# Designing a nanobody against RlpA

The target is the bacterial probable endolytic peptidoglycan transglycosylase RlpA.

Target sequence: MPQNQSAQQGASTKPEQPGTVLRGKASYYGDEFHGRKTANGEIYDRSKISAAHKTLPFGTIVRVRNLNNNKEIIVRINDRGPFVAGRVIDLSYAAARELDMLRDGVVDVEVTVLE

Starting nanobody, numbered sequentially along the chain: QVQLQESGGGLVQAGGSLRLSCAASGRTSSIYSMGWFRQAPGKEREFVATINWDDGSTYYTDSVKGRFTISRDNAKNTVYLQMNSLKPDDTAVYYCAAIRKDGTGGISYSAYAYWGQGTQVTVSS

Co-folded model of the target and the binder:
């Protein structure tokens, strides 16, 4: 019957649709994180491609583009965070290496939800 | 090695207030950030608030902004979570957690190296 209009208009809902684009800064996991549990219960492996996001469902596949050099990587969300204003995603070491961002540490990115 | 001890949980009526404390001991000079997570039965553990040890900057999840305040007392190696205007949805076990300085990069769930045992907060309607 009636739909929840207030939730639709003013809510900060989690986008789940492919094509959604998010922007912000990315950083990557430090070496001491290797072997720790992620928020979804997996074990963080620095040699594998993975990422953290504050609200996207675990298992979401996103494309991350490093806006400094236009390199891209496809990553799966298996962790929560980063818990810092202005940061949109934390990347595994392997993902950050493929994006050529290890020296920079923190870069501007565009994150596109793929599925 | 760092040990974290929470206190201050309990039962409170909706609209009420509680103050949680988390005392750190051990190698506390290695702490970069401390914060609070919470977990209700059947839900994933969720981030609540964090405070940077050096500059005091804070970050809150949206559902607690304006109601919860995180603060620190560096002399006592203690972090506080003042919880006002409590709602039944705030009912959870609250965990204190800390990030070490020797890491670089992100501030994600996996970055938290030290965890307390949790303190129960129950908000009745």
């Amino acid at each position: 019957m009636p739909q929840n209009q207030s939730a639709q208009q003013g809510a900060s809902t989690k986008p789940e649709q492919p094509g959604t684009v998010l922007r912000g800064k990315a950083s990557y996991y430090g070496d001491e994180f290797h072997g720790r549990k992620t928020a979804n219960g997996e074990i963080y492996d620095r040699s594998k491609i993975s990422a953290a996001h504050k609200t996207l469902p675990f298992g979401t596949i996103v494309r991350v583009r490093n806006l400094n050099n236009n390199k891209e990587i496809i990553v799966r969300i298996n962790d929560r965070g980063p818990f810092v204003a202005g940061r949109v995603i934390d990347l595994s070491y392997a993902a950050a290496r493929e994006l050529d961002m290890l020296r920079d540490g923190v870069v501007d990115v565009e994150v596109t939800v793929l599925e | 090695q760092v040990q974290l001890q929470e206190s201050g949980g309990g039962l409170v009526q909706a609209g009420g207030s509680l103050r949680l404390s988390c005392a750190a001991s051990g190698r506390t000079s290695s702490i970069y950030s401390m914060g609070w997570f919470r977990q209700a039965p059947g839900k994933e553990r969720e981030f609540v608030a964090t405070i940077n040890w050096d500059d005091g900057s804070t970050y809150y999840t949206d559902s607690v902004k304006g109601r919860f305040t995180i603060s620190r007392d560096n002399a006592k190696n203690t972090v506080y979570l003042q919880m006002n205007s409590l709602k039944p949805d705030d009912t959870a076990v609250y965990y204190c957690a800390a990030i070490r300085k020797d890491g670089t990069g992100g501030i994600s769930y996996s970055a938290y190296a030290y965890w307390g045992q949790g303190t129960q907060v129950t908000v009745s309607s």

All structures and binding effects here are computed estimates that experiments would need to confirm.

## Design 1

Do the binder mutations Asp102→Glu and Ser110→Tyr strengthen binding to the target?

Prediction: No, binding gets far weaker than in the starting design, and no reliable complex emerges. Both positions lie in the binder's CDR3 loop. Ser110 rests against target Tyr29 and hydrogen-bonds with Arg36, Lys37 and Asp79, a niche probably too tight for tyrosine. Glutamate at 102 retains a negative charge that was already near target Glu32.

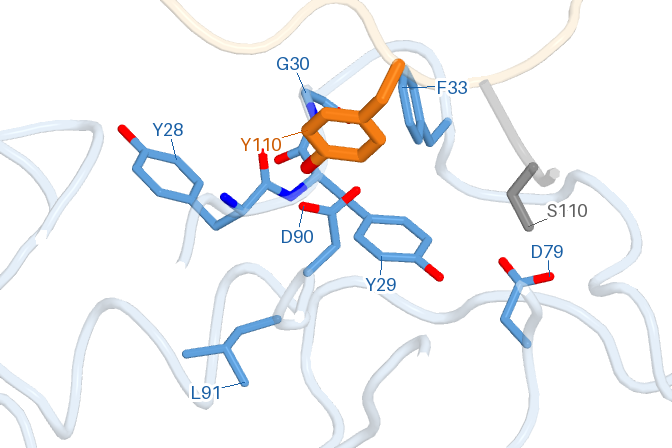
Ser110→Tyr overlaid on the earlier pose, with the old side chain gray, the new one orange, and target residues including Tyr29, Phe33 and Asp79 blue. In every panel, a dashed line is a polar contact in that particular model; the discussion ignores those that don't recur across predictions.

## Design 2

Is the variant with Tyr59→Glu and Tyr112→Lys worth pursuing for binding?

Prediction: No, it binds far worse than the starting design. Tyr59 in CDR2 lies against target Lys54, Phe83, Val84 and Ala85, and Tyr112 in CDR3 also meets Phe83. The variant cannot be placed reliably, plausibly because charged groups make poor partners for this largely hydrophobic patch.

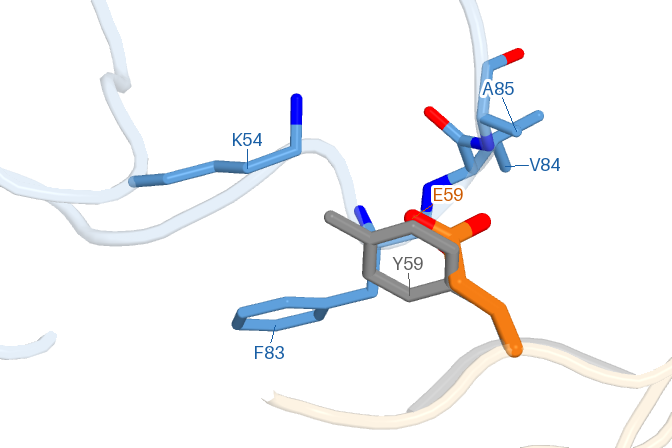
Tyr59→Glu overlaid on the earlier pose beside target Lys54, Phe83, Val84 and Ala85.

## Design 3

Does Gly105→Thr in CDR3 compromise binding?

Prediction: No, binding stays about the same. Threonine keeps the backbone hydrogen bond to target Arg87 and adds contact with target Val106, while binder Arg100 no longer sits close to target Arg36. These changes bring no clear gain, so the starting design stays.

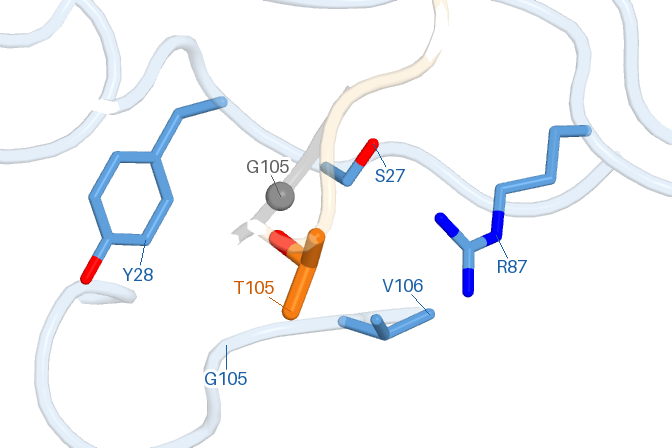
Gly105→Thr near target Ser27, Arg87 and Val106.

## Design 4

Is the variant with Tyr59→Leu and Gly106→Arg worse at binding than the best design so far?

Prediction: Yes, far worse, with no dependable bound structure. Leucine lacks the broad ring that Tyr59 lays against the target. Binder Gly106 shares a backbone hydrogen bond with target Tyr28, an approach so close that arginine may not fit. Either mutation could be responsible.

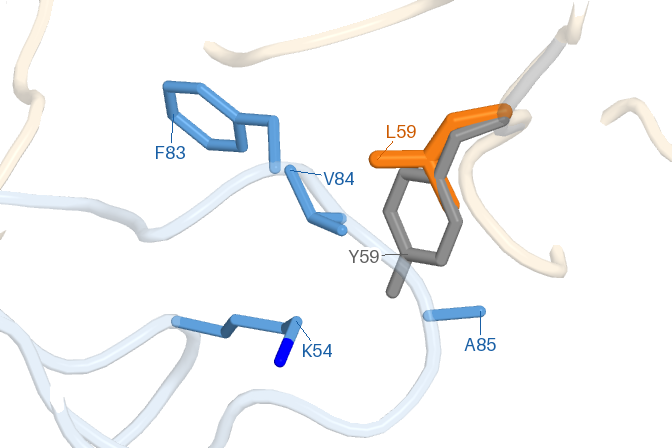
Tyr59→Leu overlaid on the earlier pose beside target Lys54, Phe83, Val84 and Ala85.

## Design 5

Do Tyr59→Met and Tyr109→Arg strengthen binding?

Prediction: No, binding gets far weaker, and the binder's placement becomes uncertain. Tyr109 in CDR3 contacts target Thr38, Ala39 and Arg80, so arginine could bring like charges together. Methionine also removes the ring at binder position 59, and the two effects cannot be separated.

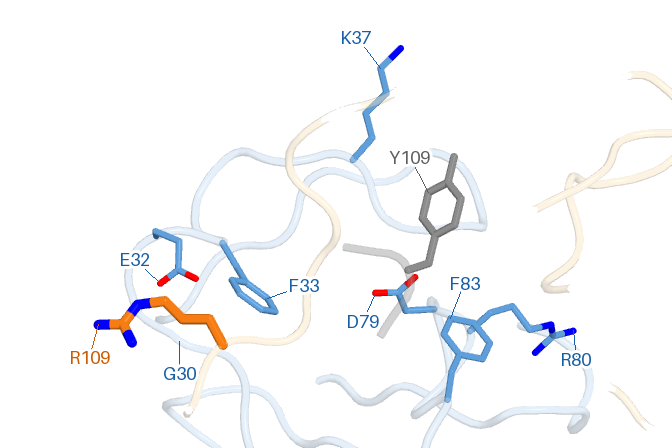
Tyr109→Arg overlaid on the earlier pose near target Lys37, Asp79 and Arg80.

## Design 6

Is the variant with Gly106→Arg and Tyr109→Thr worth pursuing?

Prediction: No, it binds far worse and has no convincing docked arrangement. The original residues pair their backbones with target Tyr28 and Arg80, respectively. Adding bulk at one position while removing a ring at the other may unseat this stretch of CDR3.

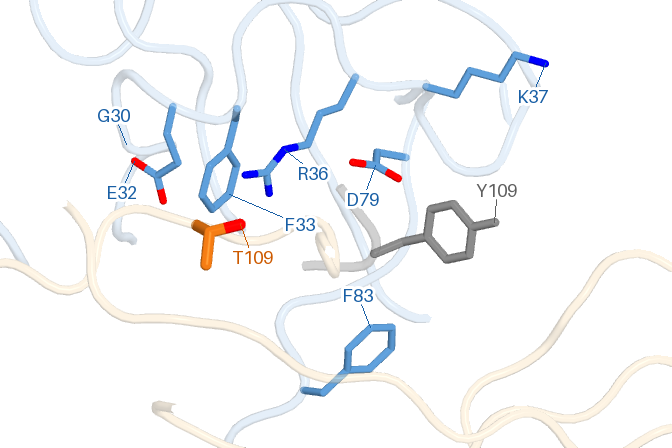
Tyr109→Thr overlaid on the earlier pose near target Lys37, Asp79 and Phe83.

## Design 7

Can you tell whether Ser108→Trp in CDR3 compromises binding?

Prediction: Yes, binding is compromised. Tryptophan hydrogen-bonds to target Asp90, as serine did, and adds contact with Tyr29, Phe33 and Pro82. However, binder Ile107 loses its hydrogen bond to target Asp90, and binder Ser110 loses those to target Arg36 and Lys37. The large ring seems to cost its neighbours more than it contributes.

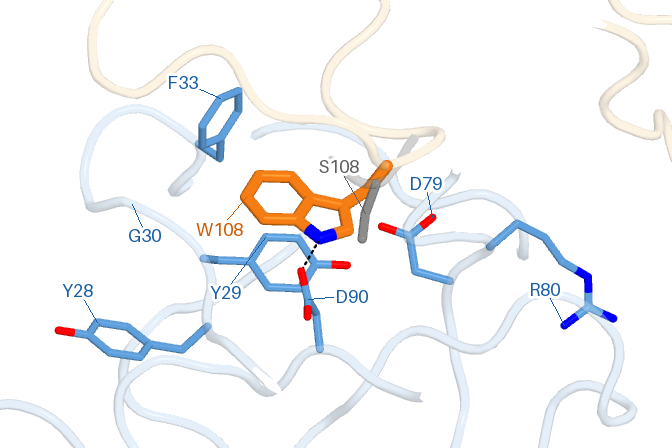
Ser108→Trp among target Tyr29, Phe33 and Asp90.

## Design 8

Is the variant with Arg100→Pro and Gly106→Ser worse at binding than the best design so far?

Prediction: No, it's better. Proline makes no lasting target contact, but it removes a positive charge near target Arg36. Serine trades glycine's backbone bond with target Tyr28 for contact with Phe33 and a hydrogen bond to Asp90. Binder Ser110 also gains contact with target Phe33, while binder Ile107 loses its bond to Asp90. Reduced repulsion and a small polar side chain may both help, and both mutations are carried forward.

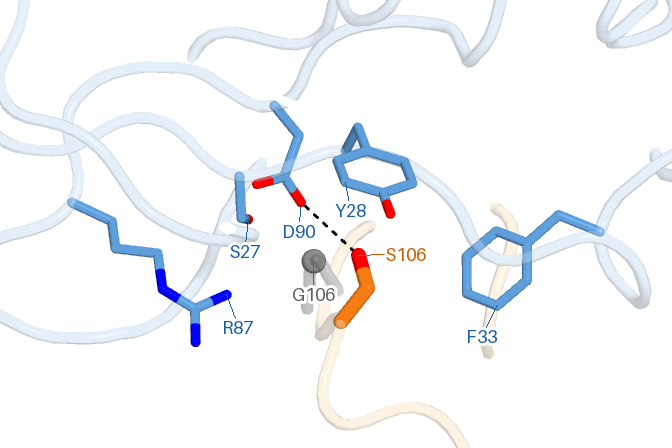
Gly106→Ser near target Tyr28, Phe33 and Asp90.

## Design 9

Do Gly103→Thr and Ser110→Tyr strengthen binding?

Prediction: No, binding gets far weaker than in Design 8, leaving no trustworthy complex. Gly103 in CDR3 only grazes target Glu32, whereas binder Ser110 is held in a hydrogen-bond network. Tyrosine at 110, shared with Design 1, is the likelier cause, although this pair cannot establish that.

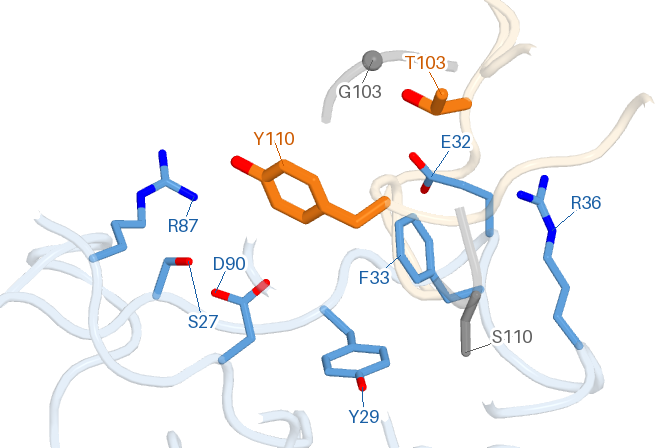
Ser110→Tyr and Gly103→Thr overlaid on the earlier pose near target Tyr29, Glu32, Phe33 and Arg36.

## Design 10

Is the variant with Thr50→Arg and Ser110→Thr worth pursuing?

Prediction: No, it binds far worse, and its contacts cannot be assigned reliably. Thr50 in CDR2 lightly brushes target Phe83, where a long charged side chain may fit poorly. Threonine at 110 keeps a hydroxyl, but its extra methyl could crowd the niche beside target Lys37 and Asp79.

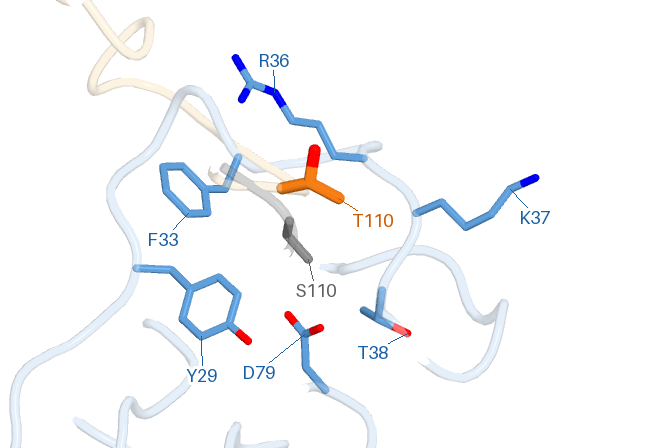
Ser110→Thr overlaid on the earlier pose near target Phe33, Arg36, Lys37 and Asp79.

## Design 11

Does Ile107→His in CDR3 compromise binding?

Prediction: Yes, binding is weaker. Histidine keeps the backbone hydrogen bond with target Phe83 and still touches Phe83 and Val84, though binder Ser110 loses contact with target Phe33. The contacts explain little here, but the more polar ring may suit the hydrophobic surface less well.

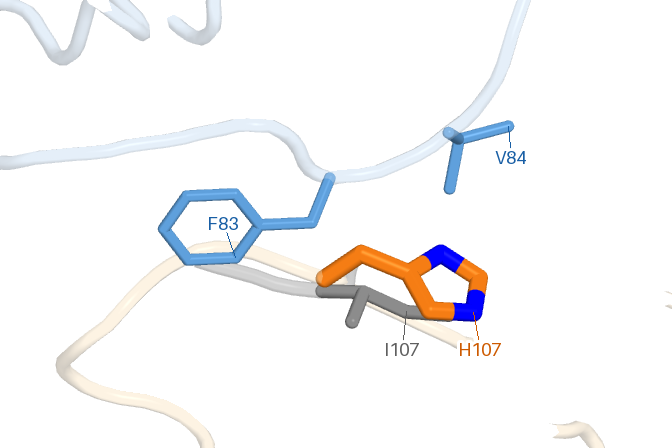
Ile107→His beside target Phe83 and Val84.

## Design 12

Is the variant with Ser108→Tyr and Ala113→Pro worse at binding than the best design so far?

Prediction: Yes, far worse, with no well-defined binding mode. Tyrosine puts a large ring where serine bonded to target Asp90, echoing Design 7. Binder Ala113 only skims target Arg36, but proline could also distort the CDR3 backbone.

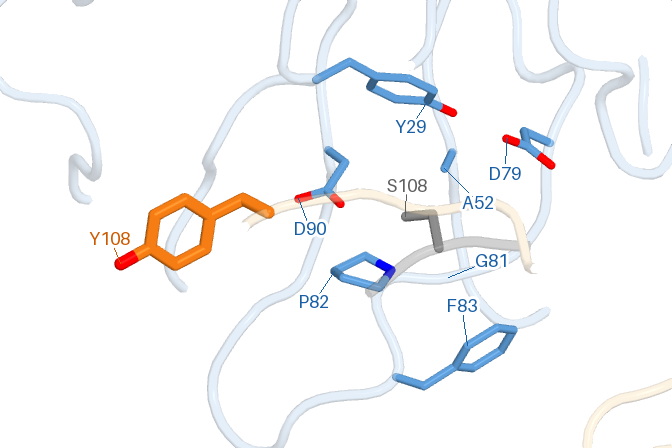
Ser108→Tyr overlaid on the earlier pose near target Tyr29, Pro82 and Asp90.

## Design 13

Does Ser106→Gly strengthen binding?

Prediction: No, binding gets far weaker. Glycine gives up the hydrogen bond to target Asp90 and scarcely reaches Phe33. Binder Ser110 also loses its contact with target Phe33 and its bond to Lys37. Because Pro100 remains, this reversal isolates Ser106 as an important part of Design 8.

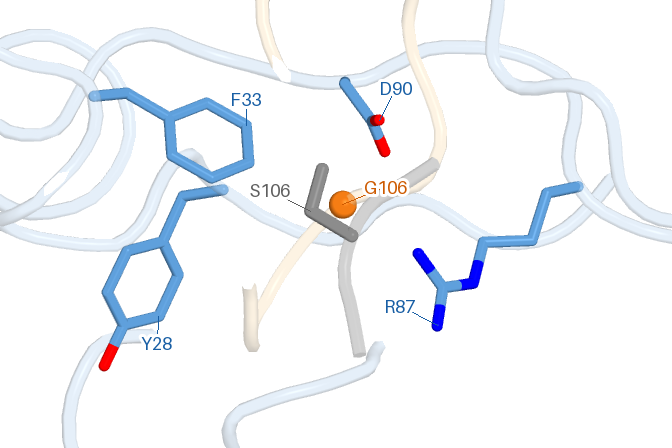
Ser106→Gly near target Tyr28, Phe33, Arg87 and Asp90.

## Design 14

Is the variant with Tyr59→Pro and Thr104→Ile worth pursuing?

Prediction: No, it binds worse. Proline still meets target Phe83 but loses Lys54, Val84 and Ala85. In CDR3, isoleucine exchanges threonine's contact with target Gly30 for a faint one with Glu32, and binder Tyr109 no longer leans on target Arg80. The smaller footprint at 59 is a plausible cause.

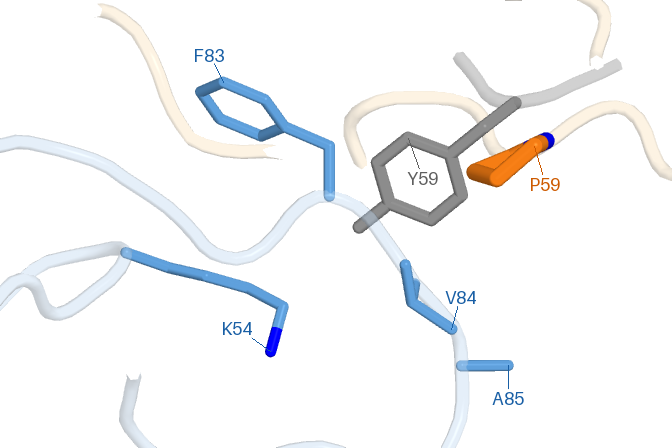
Tyr59→Pro beside target Lys54, Phe83, Val84 and Ala85.

## Design 15

Can you tell whether Ser33→Gly and Thr104→Ile compromise binding?

Prediction: They don't; they strengthen it, and both are carried forward. Binder position 33, in CDR1, has no persistent target contact before or after. Ile104 again loses the contact with target Gly30 and only grazes Glu32, but binder Gly105 gains a backbone hydrogen bond to target Arg87. The benefit may come indirectly through loop shape, and neither mutation can take sole credit.

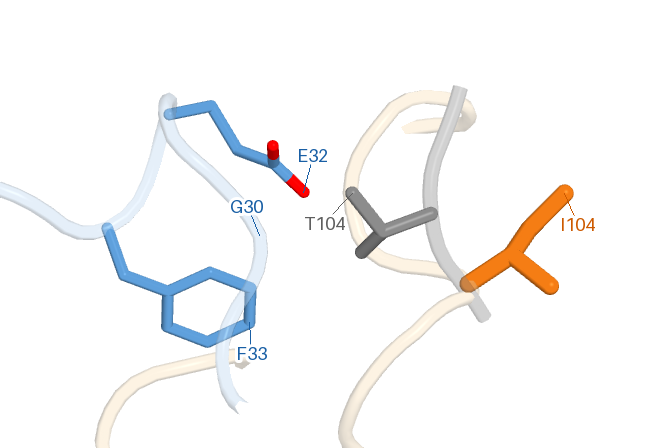
Thr104→Ile near target Gly30, Glu32 and Phe33.

## Design 16

Is the Gly103→Thr variant worse at binding than the best design so far?

Prediction: No, it's better, and the mutation is kept. Glycine hardly reached target Glu32 and Phe33, whereas threonine sits against Phe33 and hydrogen-bonds to Arg36. Its methyl and hydroxyl groups appear to suit this mixed surface. Binder Ile104 gains a backbone bond with target Gly30, and binder Ser106 settles against target Tyr29 and Asp90. This suggests that Ser110→Tyr drove the loss in Design 9.

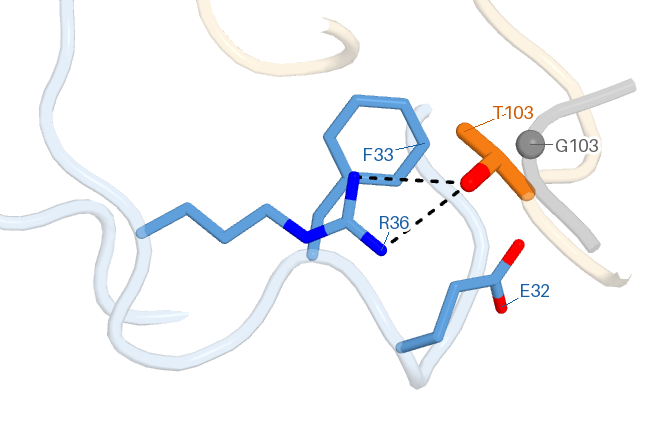
Gly103→Thr near target Glu32, Phe33 and Arg36.

## Design 17

Do Tyr59→Phe and Gly105→Val strengthen binding?

Prediction: No, binding gets far weaker than in Design 16. Phenylalanine keeps tyrosine's contacts, while valine retains the backbone bond to target Arg87 but loses the one to Ser27. Binder Thr103, Ile104 and Ser106 lose their interactions with target Phe33, Gly30 and Tyr29, respectively. Valine may disturb the loop, but similarly branched threonine was tolerated in Design 3, so the surrounding mutations or the missing hydroxyl at 59 could matter too.

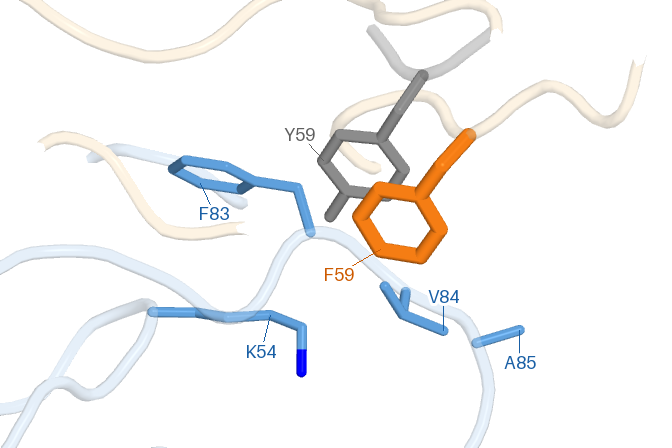
Tyr59→Phe beside target Lys54, Phe83, Val84 and Ala85.

## What the target wants from a binder

The best design overall is Design 16, carrying Ser33→Gly, Arg100→Pro, Gly103→Thr, Thr104→Ile and Gly106→Ser. It is predicted to bind far better than the starting design, with a confidently modelled interface.

Final sequence: QVQLQESGGGLVQAGGSLRLSCAASGRTSSIYGMGWFRQAPGKEREFVATINWDDGSTYYTDSVKGRFTISRDNAKNTVYLQMNSLKPDDTAVYYCAAIPKDTIGSISYSAYAYWGQGTQVTVSS

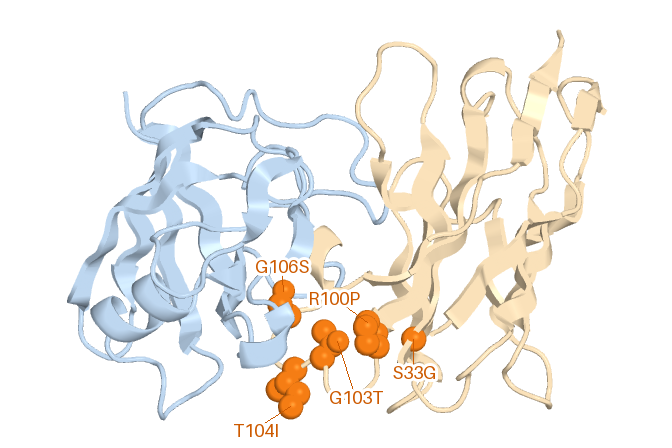
The final complex, with the target pale blue, the binder pale orange, and side chains that differ from the start as orange spheres.

The predictions favor a hydrophobic enclosure for target Phe83, built from binder Phe37, Phe47, Tyr59, Ile107 and Tyr112. Binder Tyr109 covers target Thr38 and Ala39, and framework Glu44 forms a salt bridge with target Arg80. Every design replacing Tyr59 or Tyr109 fares worse, though always alongside another mutation.

In CDR3, they favor compact residues that let the backbone hydrogen-bond to the target: Thr103 at target Phe33 and Arg36, Gly105 at Ser27 and Arg87, Ser106 at Asp90, and Ser110 at Arg36, Lys37 and Asp79. Binder Gly33, Pro100 and Ile104 are supported only as members of pairs.

The predictions argue against large rings at binder positions 108 and 110, histidine at 107, glycine at 106 and, less certainly, arginine at 106 or new charges around target Phe83. They favor added contacts that leave the hydrogen bonds around binder Ser110 intact.